# Fitting a minibinder to a viral DPS protein

How does a small protein grip a surface that is both greasy and charged? This site, on a DPS protein from Herelleviridae sp., sets tryptophans, leucines and methionines beside a run of acidic residues. A binder has to cover the oily parts without stranding the charges away from water.

Our starting point is a 94-residue minibinder. Every structure and binding effect here is computed, and none is measured.

Target sequence: MHVHTGLSTEEEDKSAKLLNSLLADHFTLLLKTWQFHWNVVGDSFGSYHEAMLKLYEAEIERVDDVAERIRALGKRPLGSMDAMLTSTTILEFSMGEKVPEALKMWEIIRDDWDHVIQRIREIHGQIPEKDLATLNFLEDMIEAMEKEAWMNRSYTATSSQV

Starting binder: SRRRELAARIAQRAYQLRQALQVLQEMGERDPEIREVLEEYGLYGDDVLAEYDVDEEDDELDEEALEARRRRVRAGYERLFEALRAIARIYKRR

Folding the sequences together gives this model.
Amino acid sequence: MHVHTGLSTEEEDKSAKLLNSLLADHFTLLLKTWQFHWNVVGDSFGSYHEAMLKLYEAEIERVDDVAERIRALGKRPLGSMDAMLTSTTILEFSMGEKVPEALKMWEIIRDDWDHVIQRIREIHGQIPEKDLATLNFLEDMIEAMEKEAWMNRSYTATSSQV
Amino acid sequence: SRRRELAARIAQRAYQLRQALQVLQEMGERDPEIREVLEEYGLYGDDVLAEYDVDEEDDELDEEALEARRRRVRAGYERLFEALRAIARIYKRR
Repeated sequence: MHVHTGLSTEEEDKSAKLLNSLLADHFTLLLKTWQFHWNVVGDSFGSYHEAMLKLYEAEIERVDDVAERIRALGKRPLGSMDAMLTSTTILEFSMGEKVPEALKMWEIIRDDWDHVIQRIREIHGQIPEKDLATLNFLEDMIEAMEKEAWMNRSYTATSSQV
Repeated sequence: SRRRELAARIAQRAYQLRQALQVLQEMGERDPEIREVLEEYGLYGDDVLAEYDVDEEDDELDEEALEARRRRVRAGYERLFEALRAIARIYKRR
């Protein structure tokens, strides 16, 4: 499939490869956040359950956004699935027999968001400078995810119960 | 051994896949539009979870059986990925 981006094929390939690694990260993050949402059933589950729902919904959209950016470069988003199945850069999670408390889940989500934000910065530094659309795409994503990370911390730091 | 390590990772991935599919069953029960997407990709219904039930006790499978299991779990993840993209488009339209 020929796509007219104004980039060389080599530039398109490089951006798509980097975006496929990011796709694997977001897909894994989605699955982890889903597992937390599914398993957060403790006493304070109401607000935490809703907050985790919003996070995984944002991740569903981001997975599609990254896949669509890869397709806009004329490439297929299949390689990251292989990487996700055999090894990934993001830490895998298994719930095991004991479900952690909601605050522990939030600490893991906090650390994972920080990790993915750093990954996006690293990828951004490797995108060909002429691929302005991918650079802007990643910059917008960093801004959105940093806001989410800040708001997540605010949830854990907010009011005590009366 | 390396074969045991691969079998354990496949089992872990199958477990994660089954957990995601449970969430999708609940979403499909509540939302007919999402249900239709899941049915299109073969991801809705009681039999779906059983397809990916991988027993860790079988870590000494012969090579052919282990590879068949890996392919099945991979196919499940590929279906999940495409269904999630279709769901994302539903969310973006709403």

The binder meets the target mainly through helices 1 and 4. Each step mutates the best design so far and is compared with it.

## Q19N, A20L and L80R

In helix 1, Gln19 grazes the target's Gln35 and Trp38, and Ala20 rests on its Trp34. Leu80, in helix 4, touches the target's Phe27 and Trp34. What should these mutations do to binding?

They are expected to weaken it sharply, and no reliable pose emerges. Putting a charge against aromatic rings is one plausible cause.

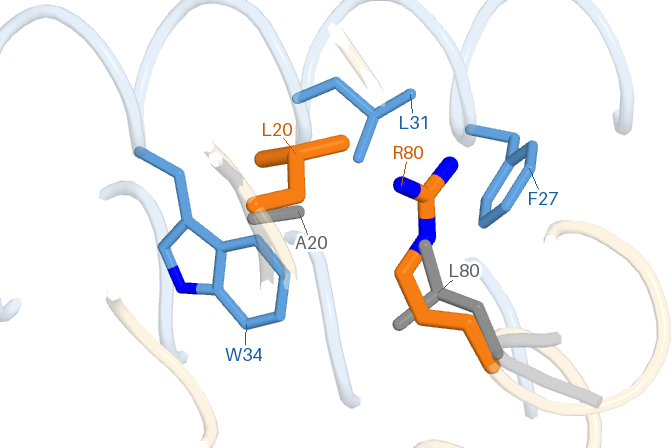
A20L and L80R overlaid on the earlier pose near the target's Phe27, Leu31 and Trp34, with old side chains gray, new ones orange and target residues blue. Only one of the repeated predictions is pictured each time, with dashes for its possible hydrogen bonds; only those that persist from model to model count as bonds in the text.

## R9A, R13K and R85N

Arg9 brushes the target's Leu85 and Thr86, Arg13 hydrogen-bonds to its Met84 backbone, and Arg85 forms salt bridges with its Asp64 and Glu68. Is it true that replacing these arginines strengthens binding?

No, predicted binding is far weaker, with no convincing placement. Asparagine cannot form salt bridges, so position 85 is a suspect.

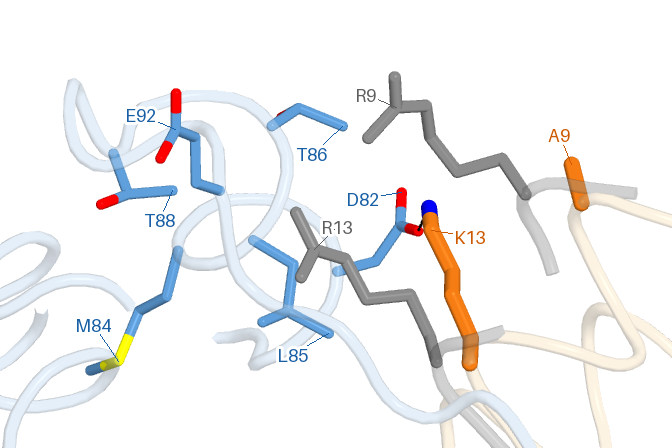
R13K and R9A near the target's Met84, Leu85, Thr86 and Glu92.

## R13A and K92L

Arg13 bonds to the target's Met84 backbone, while Lys92 in helix 4 pairs with its Asp64 and Asp65. Is there a binding penalty?

Yes, a large predicted one, and the docking becomes uncertain. Leucine may leave those target acids without a countercharge.

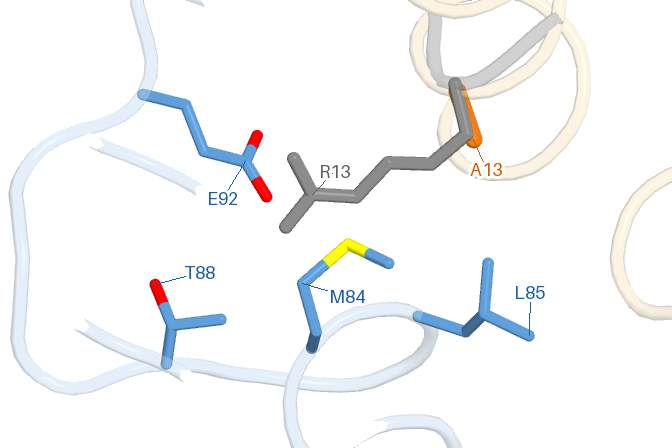
R13A overlaid on the earlier pose near the target's Met84, Leu85 and Glu92.

## Q22F, V23Y and E26M

Gln22, Val23 and Glu26 in helix 1 all lean on the target's Trp38, and Val23 also reaches its Trp34. Do these mutations mature affinity?

Yes, predicted affinity rises greatly, and all three are carried forward. Tyr23 spans the target's Trp34, Gln35 and Trp38, Met26 lies against Trp38, and Phe22 makes no lasting contact. A broad ring and a flexible, nonpolar chain probably cover the tryptophans better than valine and glutamate.

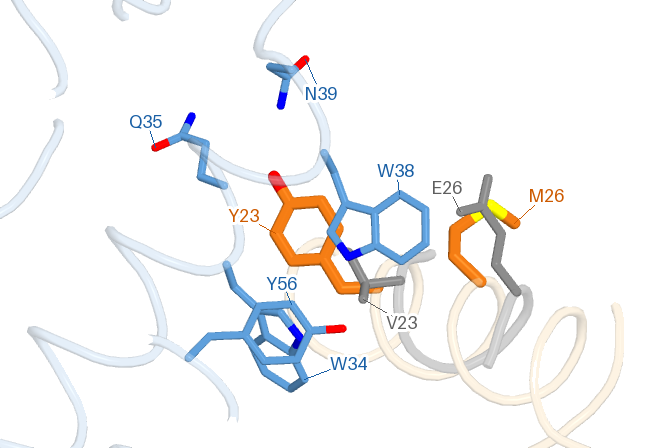
V23Y and E26M beside the target's Trp34, Gln35 and Trp38.

## Y23I, E82K and A88L

Tyr23 covers the target's tryptophans. In helix 4, Glu82 touches the target's Leu78, and Ala88 its Ile60 and Asp64. Would this variant outcompete the best design so far?

It is predicted to lose badly, with no dependable pose. Isoleucine gives up the ring, and leucine may be too bulky for alanine's spot.

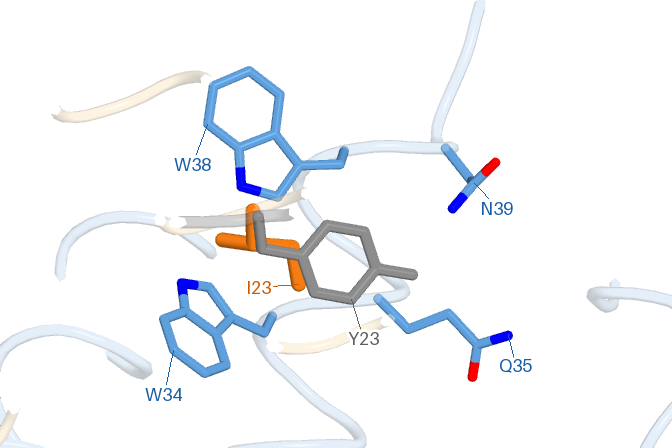
Y23I overlaid on the earlier pose near the target's Trp34, Gln35 and Trp38.

## R13E and F22L

Arg13 now contacts the target's Leu85 and forms a salt bridge with its Glu92, while Phe22 has no regular partner. Does this pair hurt binding?

No, predicted binding is essentially unchanged, and neither mutation is kept. Glu13 still touches the target's Leu85, and Leu22 stays unengaged. The lost salt bridge seems dispensable.

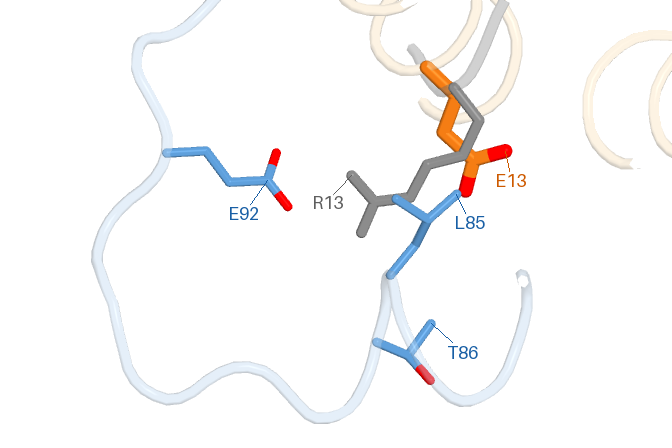
R13E near the target's Leu85, Thr86 and Glu92.

## Y15F, L24F and M26Q

Along helix 1, Tyr15 sits on the target's Met95, Leu24 on its Trp34 and Met26 on its Trp38. What is the expected effect?

Binding is expected to fall steeply. Each new residue keeps its partner, but the binder's Gln12 loses its hold on the target loop from Phe93 to Met95. Helix 1 may have shifted, though the contacts don't single out a cause.

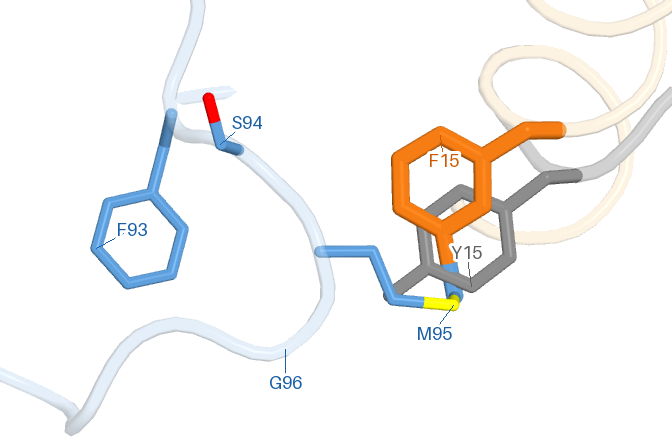
Y15F beside the target's Phe93, Ser94 and Met95.

## F22L and R74N

Phe22 still lacks a steady partner, and Arg74 in helix 4 lies against the target's Asp82. Is it true that this pair strengthens binding?

Yes, predicted binding improves, and both mutations stay. Asn74 hydrogen-bonds to the target's Asp82 side chain and to the backbone of Met81 and Asp82, while Leu22 remains idle. A short amide seems well suited to that exposed backbone, although it is never tested alone.

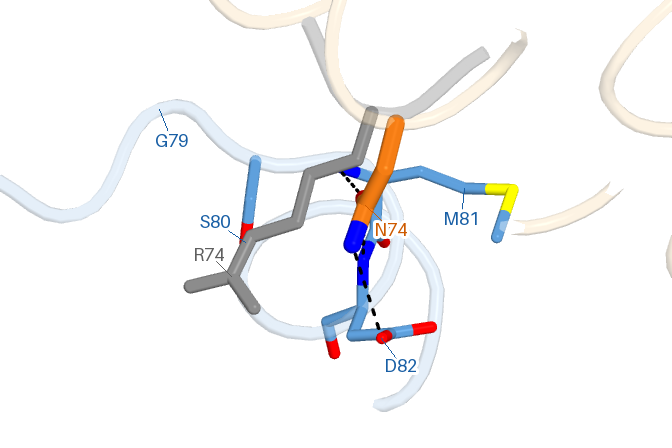
R74N beside the target's Ser80, Met81 and Asp82.

## Y23W, L80G and K92E

Tyr23 covers the target's tryptophans and here hydrogen-bonds to its Asn39. Leu80 touches the target's Phe27, and Lys92 pairs with its Asp64 and Asp65. Is there a cost to binding?

Yes, a heavy predicted one, with no trustworthy pose. Glycine removes packing and tends to loosen helices, while glutamate would face other acids. Either could be responsible, as could tryptophan's bulk.

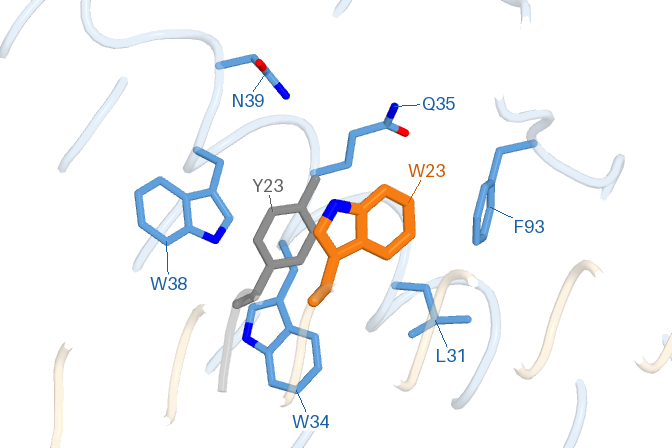
Y23W among the target's Trp34, Gln35, Trp38 and Asn39.

## R13E, Y77F and Y91L

Arg13 touches the target's Met81, Leu85 and Glu92. In helix 4, Tyr77 meets the target's Phe27, Ser80, Met81 and Leu85, and Tyr91 its Glu57, Ile60 and Glu61. Is this an affinity-maturing change?

Yes, modelled affinity rises, and all three are carried forward. Phe77 gives up the target's Leu85 but adds Gly79 and Met84, while Leu91 keeps its neighbours. Glu13 touches the target's Met81 and, despite the like charge, Asp82. Without its hydroxyl, ring 77 may settle better into this largely nonpolar spot, but the credit can't be divided.

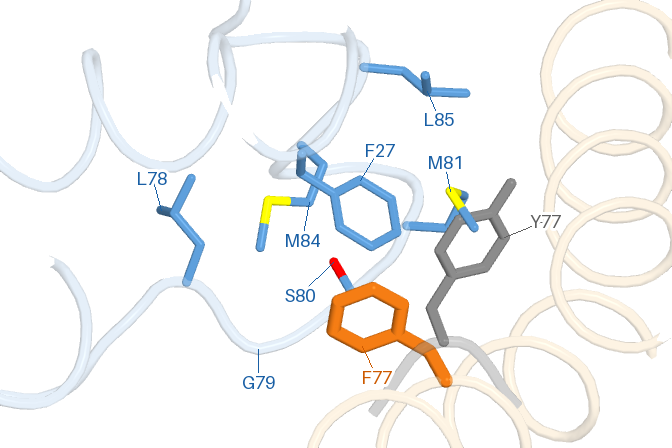
Y77F among the target's Phe27, Gly79, Ser80, Met81 and Met84.

## E13D, M27F and F81N

Glu13 sits by the target's Met81 and Asp82, and Met27 in helix 1 reaches its Trp34, Tyr56 and Ile60. Phe81 in helix 4 nestles among the target's Leu23, Val63, Ala67, Pro77 and Met84. Would the variant win a competition for the target?

It is predicted to lose by a wide margin, and its position is unresolved. Asparagine probably leaves a greasy pocket underfilled, and a rigid ring may not fit where methionine does.

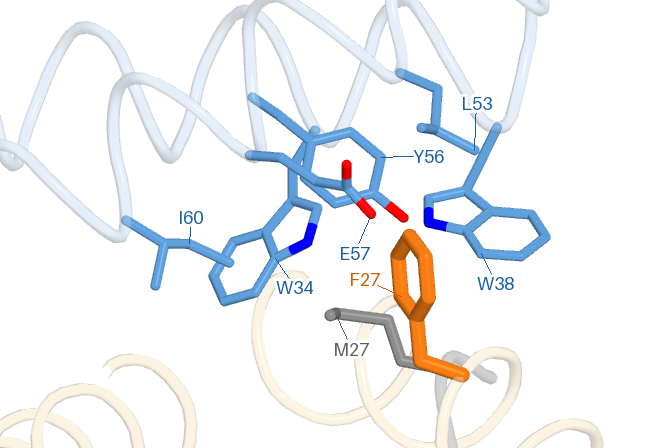
M27F overlaid on the earlier pose near the target's Trp34, Tyr56 and Ile60.

## E13N, L17I and N74L

Glu13 and Leu17 both touch the target's Met81, and Asn74 now only skims its Ser80 and Met81. Do these mutations hurt?

Yes, predicted binding weakens. Asn13 moves to the target's Leu85, Ile17 just grazes it, and Leu74 meets Asp82. Less coverage of the target's Met81 may explain the drop.

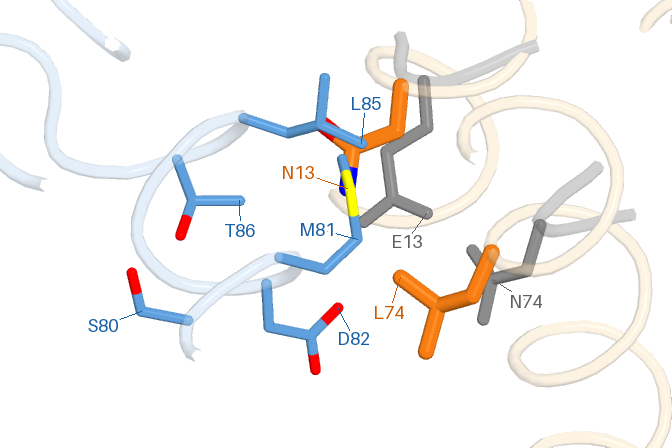
E13N and N74L near the target's Met81, Asp82 and Leu85.

## Y15F, R30Y and L84M

Tyr15 rests on the target's Met95, Arg30 on its Trp38, and Leu84 against its Phe27, Leu30 and Trp34. How should binding respond?

It is expected to drop sharply, and no clear pose survives. These swaps look mild for a greasy surface, and the contacts offer no explanation.

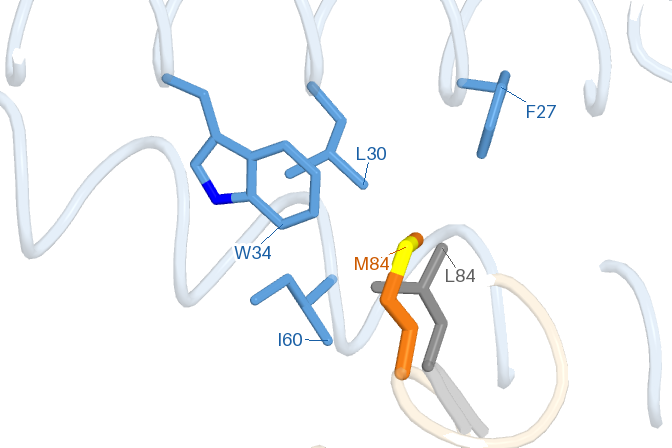
L84M among the target's Phe27, Leu30, Trp34 and Ile60.

## A20E and R89K

Ala20 touches the target's Trp34, while Arg89 in helix 4 only brushes its Asp64 and Glu68. Is it true that binding gets stronger?

No, it is predicted to weaken. Lys89 gains salt bridges to those acids, but Glu20 lands against the target's Leu31 and Trp34. Shielding a carboxylate from water there may cost more than the bridges repay.

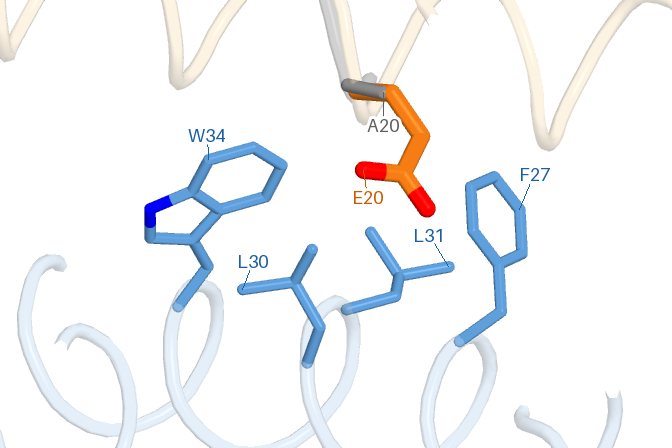
A20E near the target's Phe27, Leu31 and Trp34.

## Y15H and K92E

Tyr15 lies on the target's Met95, and Lys92 pairs with its Asp64 and Asp65. Does this pair carry a penalty?

Yes, a severe one in the prediction, with no credible docking. Charge repulsion at position 92 is a likely contributor, though the more polar histidine could matter too.

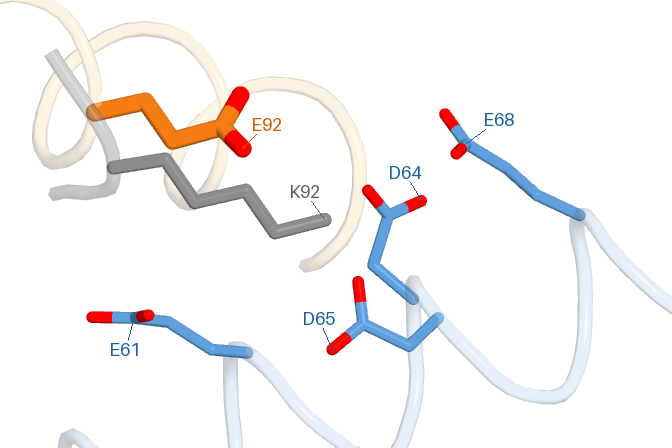
K92E overlaid on the earlier pose near the target's Glu61, Asp64, Asp65 and Glu68.

## S1H, Y23M and A88P

Ser1, at the binder's tip, has no stable contact. Tyr23 spans the target's Trp34, Gln35 and Trp38, and Ala88 meets its Ile60 and Asp64. Does affinity mature?

No, computed affinity erodes greatly. His1 stays free, Met23 misses the target's Trp38, and Pro88 keeps only Ile60. Proline may also distort helix 4.

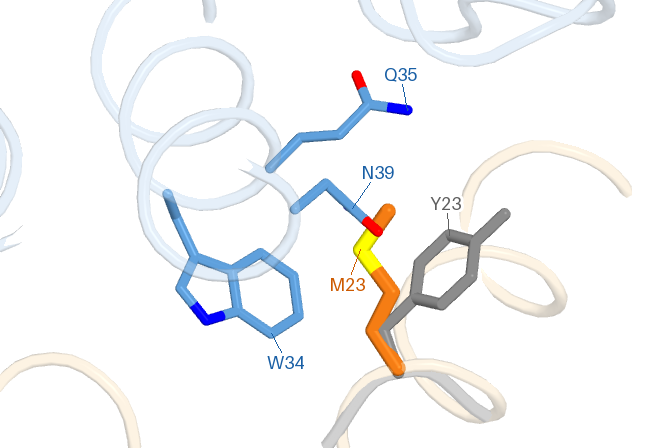
Y23M near the target's Trp34, Gln35 and Asn39, with the old binder overlaid on the new pose.

## R70F, F77Y and F81Y

In helix 4, Arg70 forms a salt bridge with the target's Asp82, Phe77 lies between its Phe27 and Met81, and Phe81 fills the pocket by its Leu23 and Val63. Would this variant outcompete the best design so far?

It is predicted to lose. Phe70 gives up the bridge, and Tyr77 adds a hydrogen bond to the target's Leu78 backbone. Tyr81 loses the target's Leu23, Val63 and Met84, suggesting that a hydroxyl suits that pocket poorly.

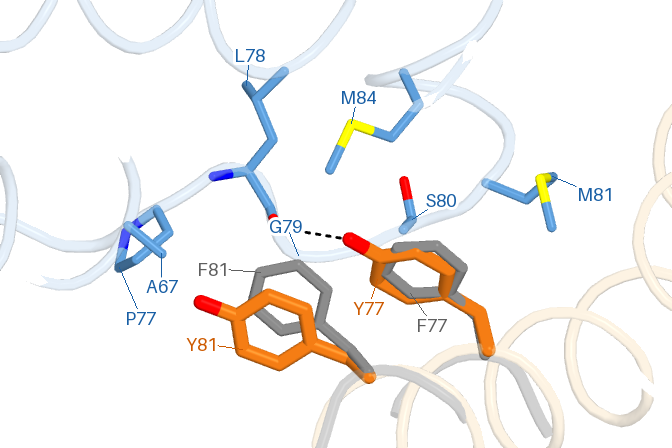
F77Y and F81Y near the target's Ala67, Pro77, Leu78 and Met84.

## R70K and L84D

Arg70 pairs with the target's Asp82, and Leu84 presses against its Phe27, Leu30 and Trp34. Do these mutations hurt binding?

Yes, predicted binding falls drastically, leaving no firm pose. Lysine preserves the charge at position 70, so an aspartate amid nonpolar side chains is the likelier cause.

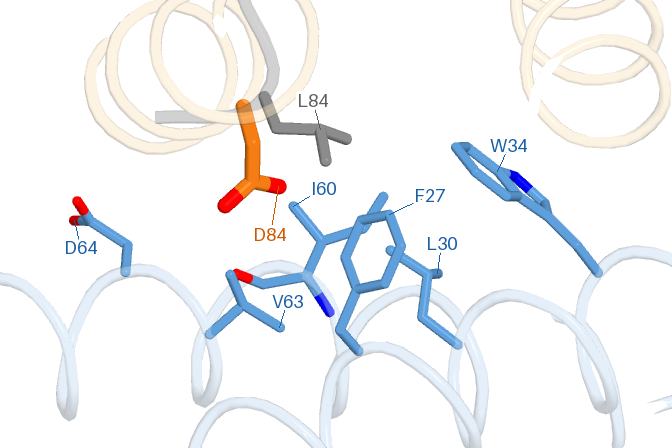
L84D overlaid on the earlier pose near the target's Phe27, Leu30, Trp34 and Ile60.

## What this target wants

The best design overall carries R13E, Q22L, V23Y, E26M, R74N, Y77F and Y91L. It has a confidently modelled interface and is predicted to bind far better than the start.

Final binder: SRRRELAARIAQEAYQLRQALLYLQMMGERDPEIREVLEEYGLYGDDVLAEYDVDEEDDELDEEALEARRRRVNAGFERLFEALRAIARILKRR

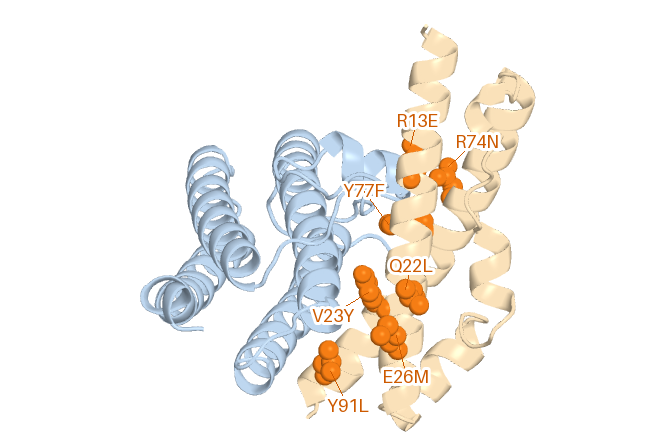
The final complex, with the target pale blue, the binder pale orange and side chains that differ from the start as orange spheres.

Because the mutations came in groups, lessons about single positions are inferences. On helix 1, the predictions favor Tyr23, Met26 and Met27 over the target's tryptophan patch, a small Ala20 beside its Trp34, and Tyr15 on its Met95. Binder positions 13 and 22 look more forgiving.

On helix 4, they favor nonpolar Phe77, Leu80, Phe81 and Leu84 on the greasy surface around the target's Phe27, with compact Ala88 and Leu91 by its Ile60. Around that core, they favor positive Arg85 and Lys92 facing the target's acidic helix, and Arg70 and a short polar Asn74 near its Asp82.

The predictions argue against charges at binder positions 20, 80 and 84, polar groups at 81, glycine or proline within helix 4, and any loss of positive charge opposite the target's Asp64.